Antibody variants against GreA

The target is transcription elongation factor GreA from Dehalococcoides mccartyi: MVEKIPMTASGYKKLEDELSTLKVKRIDVIEEMRLAAMDKDMRENAPYHAAKEQRGQIEGRIKEIEHELKYADVSEYTDTNTSKVNMGSTVKLRDPKNGECCTYTLVSPKEIEPLKGKISASSPIGKAVFNRNKGEQIEIEVPSGTLQYIIEDISF

The starting Fv, with heavy (HC) and light (LC) chains each numbered sequentially: VH: EVQLVQSGAEVKKPGESLKISCKGSGYTFTSNYIGWVRQMPGKGLEWMGYIWPGDEKTYYSPSFQGQVTISADKSISTAYLQWSSLKASDTAMYYCAKQRYSNQPFDYWGQGTLVTVSS VL: DIVMTQSPDSLAVSLGERATINCKSSQSVLYSPNNKNYLAWYQQKPGQPPKLLIYWASYRESGVPDRFSGSGSGTDFTLTISSLQAEDVAVYYCQQYYSTPYTFGQGTKVEIK

The two are predicted to dock like this:
Amino acid sequence: MVEKIPMTASGYKKLEDELSTLKVKRIDVIEEMRLAAMDKDMRENAPYHAAKEQRGQIEGRIKEIEHELKYADVSEYTDTNTSKVNMGSTVKLRDPKNGECCTYTLVSPKEIEPLKGKISASSPIGKAVFNRNKGEQIEIEVPSGTLQYIIEDISF
Amino acid sequence: EVQLVQSGAEVKKPGESLKISCKGSGYTFTSNYIGWVRQMPGKGLEWMGYIWPGDEKTYYSPSFQGQVTISADKSISTAYLQWSSLKASDTAMYYCAKQRYSNQPFDYWGQGTLVTVSS
Amino acid sequence: DIVMTQSPDSLAVSLGERATINCKSSQSVLYSPNNKNYLAWYQQKPGQPPKLLIYWASYRESGVPDRFSGSGSGTDFTLTISSLQAEDVAVYYCQQYYSTPYTFGQGTKVEIK
């Protein structure tokens, strides 16, 4: 079984929309290449080479999105049947040493916004909280050592 | 609304070729697995295989590997099941069905295509 | 290949009574990273294609009456019809979608007693 890629239904939809946009852009870039190739002076064709490079980036991103959609492990965005941390959960973590709290939301890779607390399930924090219950103590491995937190609250 | 519309019933003789179709609408065809399920007369359901239309990669049940060809034409949102040489034992109802996501089962099914193979 | 075995093969139940169908897989269909069992239940009425009732062992598909419920985990699963109605006469199939090849149980025919 190929490793699945956790994401929300919202994240899946965003990937589908990006894919659609990129397929349109690909059509435009292919036409730019065709028009640039009609230049009689072929010694230096900067517009052709620029369009060719852009096409390569677009094709690469399309392939990546198609892979992510194919192997997506999509959670229901109203999955309230579990008390455990899952995709779409917002977790409040409390540092037992000083009582300070921090809040994170598990999102799909395309929805990551670390400054807003939106993190992936594959991040150190995401890995540590995934499938855990309220009240559990977790350990998070970071480059500076091991951090300990208590899952204070889980919301959806 | 999501629909899978299959081609009509077929009456064939052994040795003939056949290609039946399943047209999807109301969803993104290229981002949903579409599979084929055989039901022999009076029998249960058998998964034959599926295709991811976005990359056209197919996966077959070992029981059907080499026996049929699954394909798709994404420009017309249509999947196909094809035999190069039909046998009497191919007489069955054939369903296409799609997955909502790759981590969920078949949420929509076609109406079925009855294939009868007899001398 | 994961073998799916249903019991009983047929079941006769009086109107308004409970119908219980069991399904056993030859290996676990629990995907531990998301804690979901990749087990579905389908209903097939005579002359119709199968209809999805239950996914992830216990999640009812939209539009399915609440008298249908699924339970179980790992290898042992149950479909329950809490109060059988005339329109519930059908063959019921369990299916694993944990790994290819996907496999169905042999089916359970439910009849009115």

All structures and binding effects described here are computed predictions, not measurements.

1. What do HC Tyr33 to Phe, Trp52 to Glu and Asn103 to Tyr do together? The mutant is predicted to bind more weakly than the starting design. Originally, HC Tyr33 lies against GreA Lys70, HC Trp52 covers GreA Leu69 and Lys70, and HC Asn103 hydrogen-bonds to GreA Asp73 and the Val74 backbone. The mutant cannot be placed reliably, so its contacts are unknown.

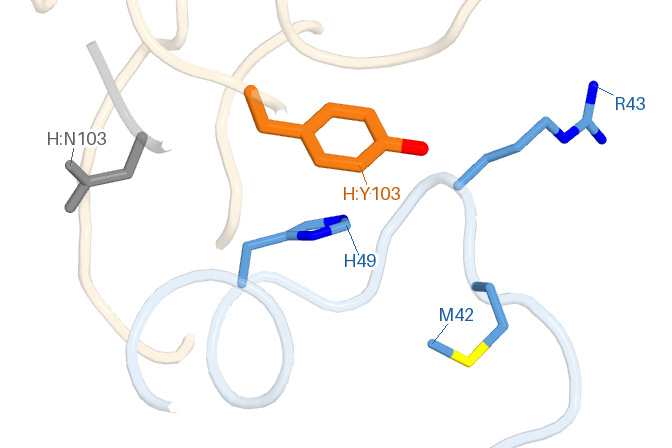
HC Asn103 to Tyr with GreA Met42, Arg43 and His49, the old binder overlaid on the new pose, with the old side chain gray, the new one orange and target residues blue. Here and below, any dashes link polar atoms that lie close in one sampled model; a bond that most other predictions lack is treated as absent in the text.

2. What if HC Trp52 to Glu comes with HC Asn103 to Met? This pair is also predicted to bind more weakly than the start. No dependable structure emerges, but Glu probably lacks the broad surface that Trp offers GreA Leu69 and Lys70, and Met cannot reproduce the hydrogen bonds of an amide.

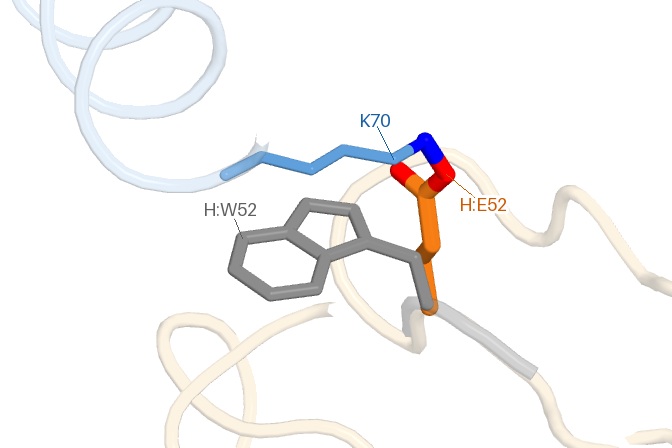
HC Trp52 to Glu, overlaid, with GreA Lys70.

3. How does HC Tyr33 to Phe fare with LC Asn34 to Lys and Asn35 to Tyr? It is predicted to bind more weakly, leaving the start as the current lead. LC Asn34 had hydrogen-bonded to GreA Asp73, while LC Asn35 only grazed the target. Losing that bond may matter, but the new binding geometry is too uncertain to say.

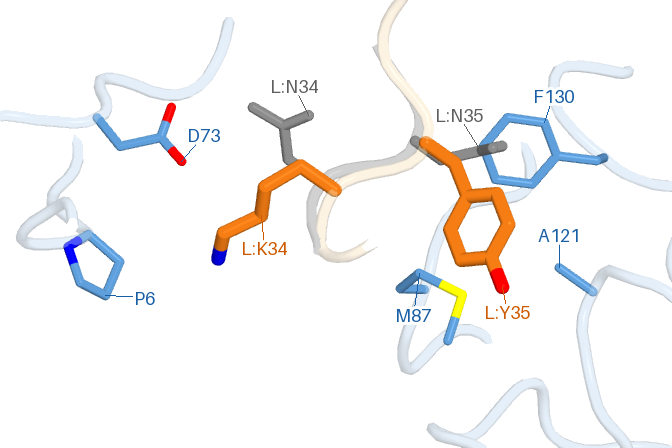
LC Asn34 to Lys and Asn35 to Tyr, overlaid, with GreA Pro6, Asp73 and Phe130.

4. What comes of HC Asn32 to Tyr, Tyr33 to Trp and Lys57 to Asp? The mutant is predicted to bind far more tightly and becomes the current lead. HC Tyr32 rests against GreA Tyr12 and Glu16, where Asn had no lasting contact. HC Trp33 still lies along GreA Lys70 and adds a hydrogen bond to its backbone. HC Asp57 forms a salt bridge with that same lysine, replacing a like charge that only brushed it. These gains seem to outweigh a lost bond from HC Ser102 to the GreA Ala72 backbone, though no edit can be credited alone.

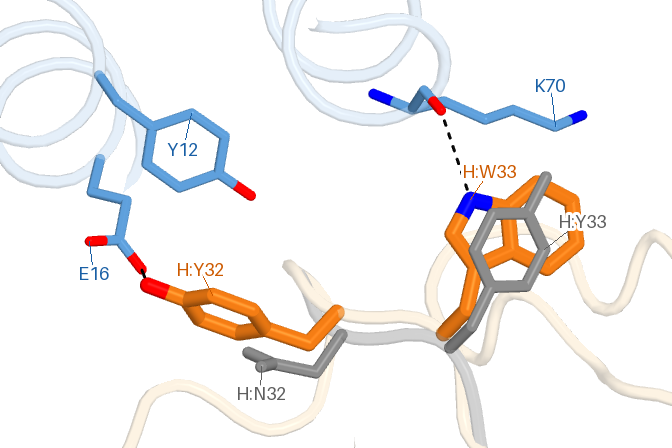
HC Tyr33 to Trp and Asn32 to Tyr with GreA Tyr12, Glu16 and Lys70.

5. What follows from HC Tyr32 to Asn, Asp57 to Lys and Tyr101 to Trp? This combination is predicted to bind far more weakly than the current lead, and its placement is unreliable. The reversions presumably give up the ring against GreA Tyr12 and Glu16 and the salt bridge to Lys70. HC Tyr101 had touched GreA Tyr12 and Val74, but the effect of enlarging it cannot be separated out.

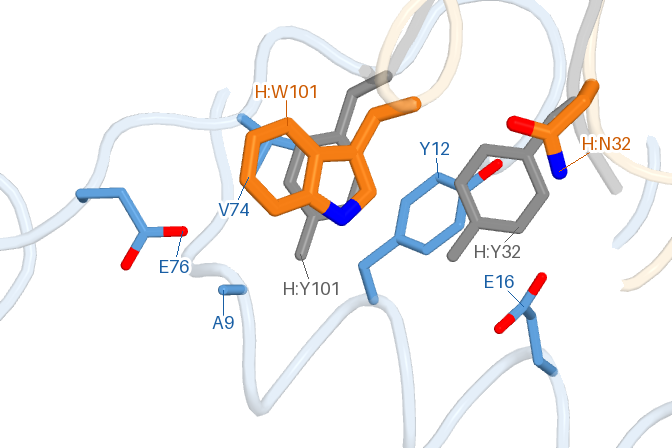
HC Tyr101 to Trp and Tyr32 to Asn with GreA Tyr12, Glu16 and Val74.

6. How about HC Tyr32 to Asn with LC Tyr31 to Ile? The pair is predicted to bind much more weakly. It removes the HC ring beside GreA Tyr12 and Glu16 and the LC ring against GreA Lys4. Either loss could be responsible, and there is no trustworthy structure to consult.

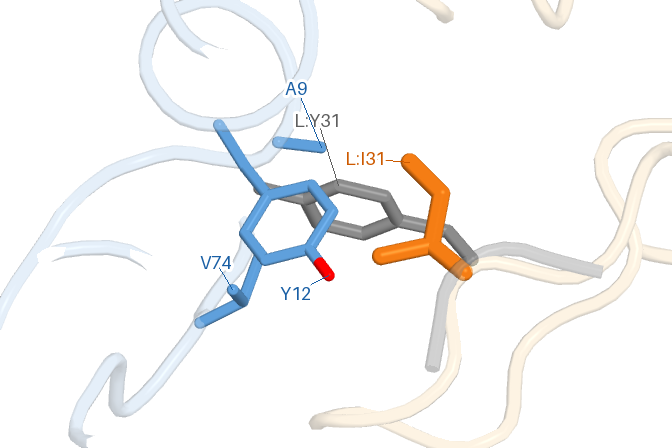
LC Tyr31 to Ile, overlaid, with GreA Ala9, Tyr12 and Val74.

7. What does HC Gln104 to Arg do alone? This mutant is predicted to bind more tightly and takes over as the current lead. Arg keeps the hydrogen bond that Gln made to the GreA Val74 backbone, while LC Tyr38 loses its bond to GreA Asp73. The contacts do not explain the gain, although a positive charge may suit this acidic stretch of the target.

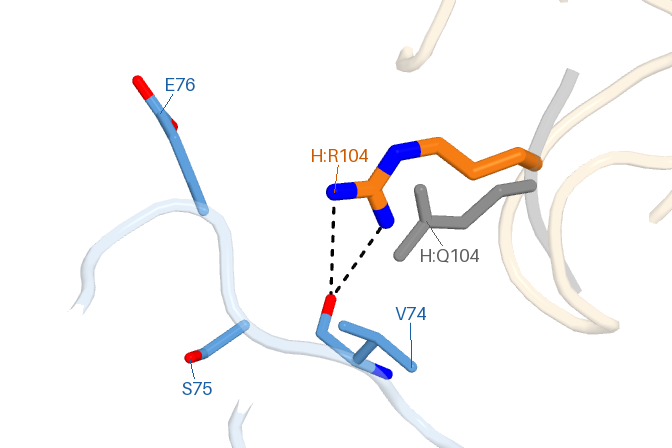
HC Gln104 to Arg with GreA Val74, Ser75 and Glu76.

8. What is the effect of HC Asn103 to Phe? The antibody is predicted to bind far more weakly. The ring touches GreA Val2, Lys4, Tyr71, Ala72 and Asp73, but the hydrogen bonds to Asp73 and the Val74 backbone disappear. Nearby, HC Ser102 trades its bond to GreA Lys4 for one to the Leu69 backbone. Wider contact apparently cannot replace well-matched polar bonds here.

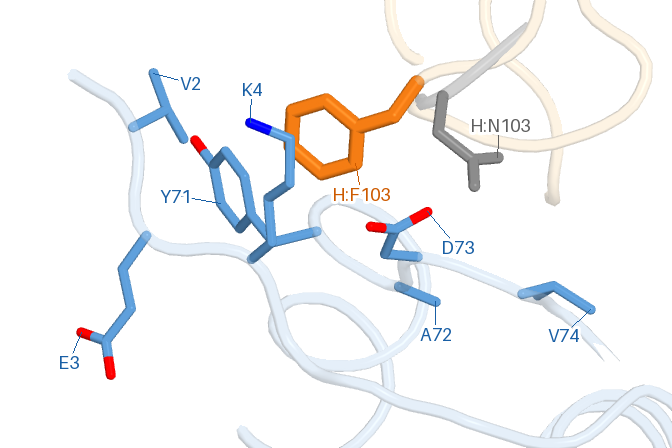
HC Asn103 to Phe with GreA Val2, Lys4, Tyr71, Asp73 and Val74.

9. How does HC Ser31 to Arg compare with the current lead? It is predicted to bind much more weakly. Ser had sat against GreA Glu16, hydrogen-bonding to it and, through its own backbone, to GreA Tyr12. Despite its complementary charge, Arg may be too long for this spot, though the mutant's pose is too doubtful to confirm that.

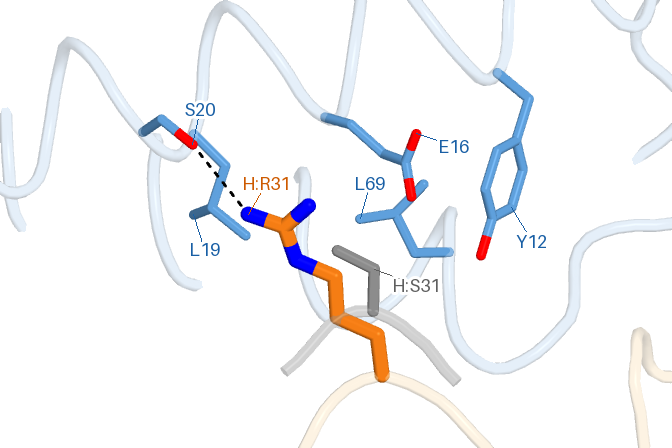
HC Ser31 to Arg with GreA Tyr12, Glu16, Leu19, Ser20 and Leu69.

10. And HC Ser31 to Asn? Predicted binding is about the same, so the current lead stays. Asn preserves the hydrogen bonds to GreA Tyr12 and Glu16 but loses the close packing against Glu16. HC Tyr32 gains a hydrogen bond to GreA Glu16 and HC Arg104 a salt bridge to GreA Glu76, while HC Trp52 loses its bond to GreA Glu66. The changes may simply cancel.

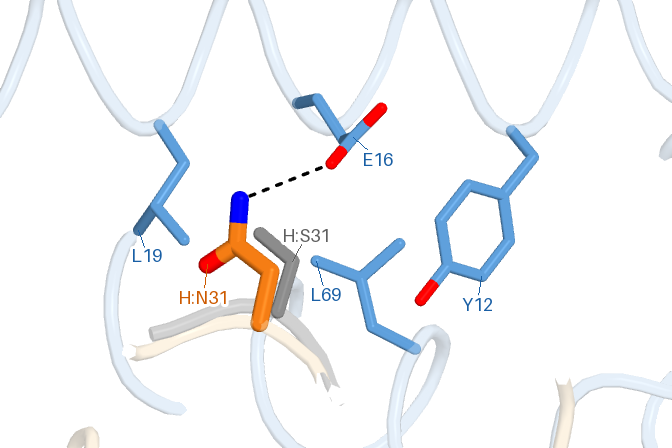
HC Ser31 to Asn with GreA Tyr12, Glu16, Leu19 and Leu69.

11. What about HC Ser31 to Thr? The mutant is predicted to bind more tightly and is carried forward as the current lead. Thr retains the contacts of Ser and also reaches GreA Leu69, plausibly through its extra methyl group. HC Tyr32 again bonds to GreA Glu16, but since that also happens with Asn, the added packing is the likelier explanation.

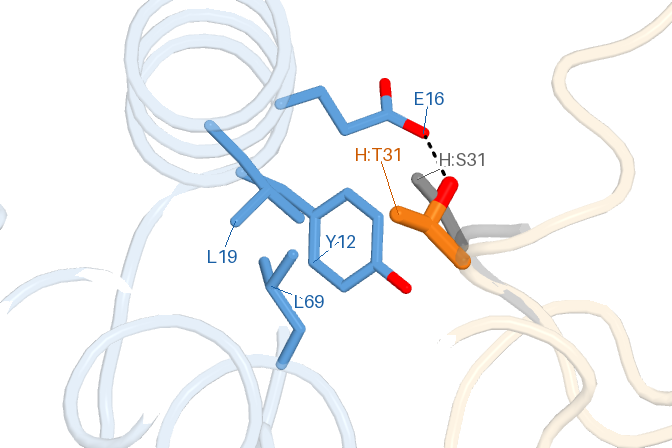
HC Ser31 to Thr with GreA Tyr12, Glu16, Leu19 and Leu69.

12. What happens with HC Trp52 to Gln? This edit yields a mutant predicted to bind far more weakly, with no clear docking position. Trp had hydrogen-bonded to GreA Glu66 while covering Leu69 and Lys70. Gln can also donate a hydrogen bond, which suggests that the large ring is what it fails to replace.

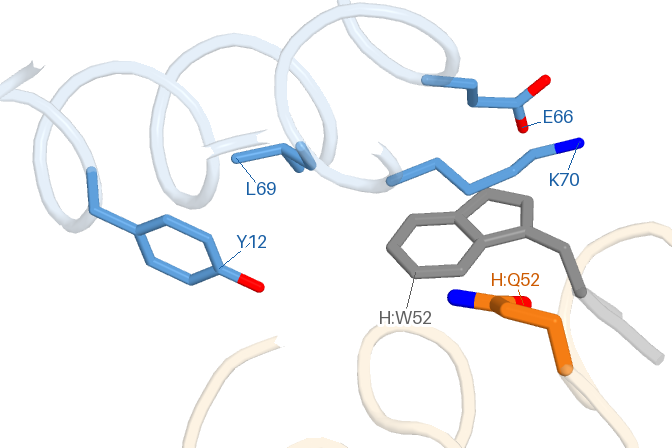
HC Trp52 to Gln with GreA Tyr12, Glu66, Leu69 and Lys70.

13. Where do HC Gly54 to Tyr, HC Tyr101 to Trp and LC Pro33 to Ile take the design? It is predicted to bind far more weakly. HC Tyr54 meets GreA Leu19, Lys23, Ile62 and Glu66, where Gly hardly reached the target. HC Trp101 keeps GreA Tyr12 and Val74 and adds Ala9 and Glu76, and LC Ile33 skims GreA Phe130. Salt bridges appear elsewhere, but HC Thr31 and Asp57 lose their packing against GreA Glu16 and Lys70, respectively. The contacts do not readily explain so large a drop; the extra bulk may disturb the fit.

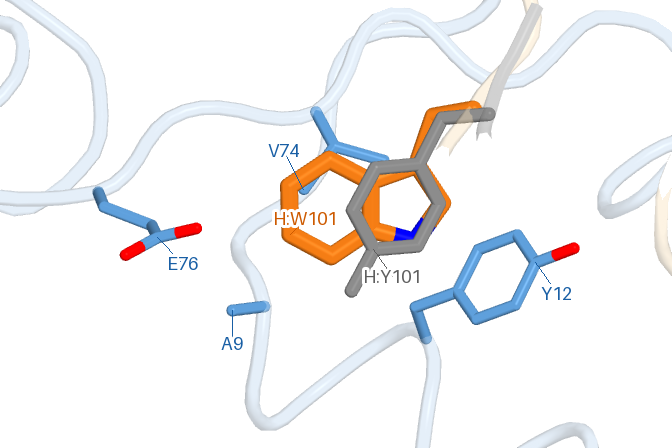
HC Tyr101 to Trp with GreA Ala9, Tyr12, Val74 and Glu76.

14. What results from HC Trp33 to Gln, HC Trp52 to Tyr and LC Tyr31 to Ala? The mutant is predicted to bind much more weakly and cannot be positioned with confidence. The edits shrink the HC side chains around GreA Lys70 and remove the LC ring that lay against GreA Lys4 and bonded to its backbone. Lost aromatic surface is a plausible cause, though each edit's share is unknown.

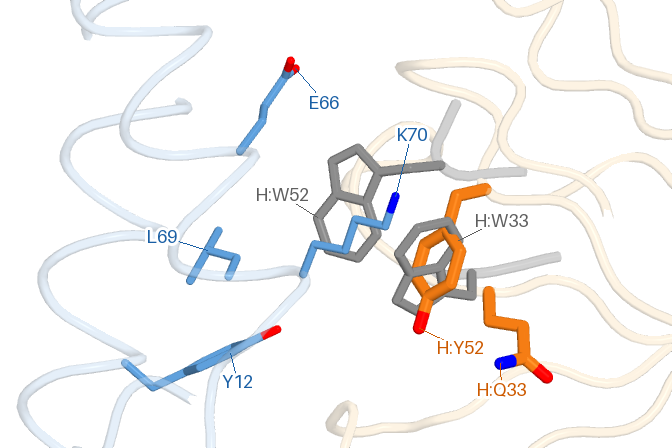
HC Trp52 to Tyr and Trp33 to Gln with GreA Tyr12, Glu66, Leu69 and Lys70.

The best design overall is mutant 11, which carries HC Ser31 to Thr, Asn32 to Tyr, Tyr33 to Trp, Lys57 to Asp and Gln104 to Arg, and is predicted to bind far more tightly than the start.

Its sequence: VH: EVQLVQSGAEVKKPGESLKISCKGSGYTFTTYWIGWVRQMPGKGLEWMGYIWPGDEDTYYSPSFQGQVTISADKSISTAYLQWSSLKASDTAMYYCAKQRYSNRPFDYWGQGTLVTVSS VL: DIVMTQSPDSLAVSLGERATINCKSSQSVLYSPNNKNYLAWYQQKPGQPPKLLIYWASYRESGVPDRFSGSGSGTDFTLTISSLQAEDVAVYYCQQYYSTPYTFGQGTKVEIK

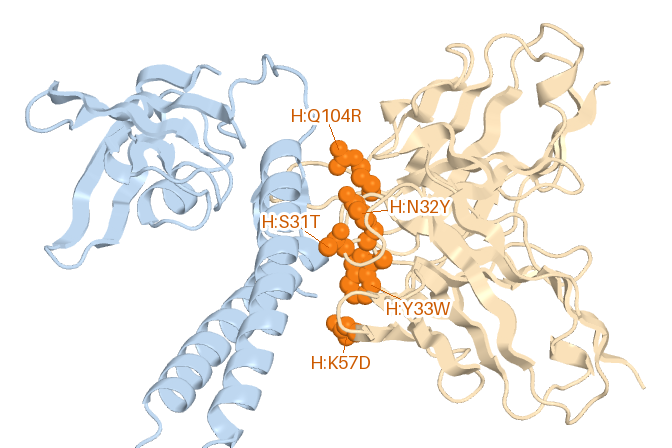
The whole final complex, with GreA pale blue, the antibody pale orange and side chains that differ from the start as orange spheres.

The predictions favor a binder that surrounds GreA Lys70 with large rings and negative charge: Trp at HC 33 and 52, and Asp at HC 55 and 57. Against the helix bearing GreA Tyr12 and Glu16, they favor a small hydrogen-bonding residue at HC 31, preferably Thr, alongside Tyr at HC 32 and 101. Along GreA Asp73 and Val74, they favor Asn at HC 103 and Arg at HC 104, supported by LC Asn34, while LC Tyr31 holds GreA Lys4. Only the preferences at HC 31, 52, 103 and 104 rest on single edits.

The predictions argue against Arg at HC 31, a smaller polar residue at HC 52 and a bulky hydrophobic one at HC 103. Extra contact alone is no sign of tighter predicted binding, especially when it costs existing hydrogen bonds.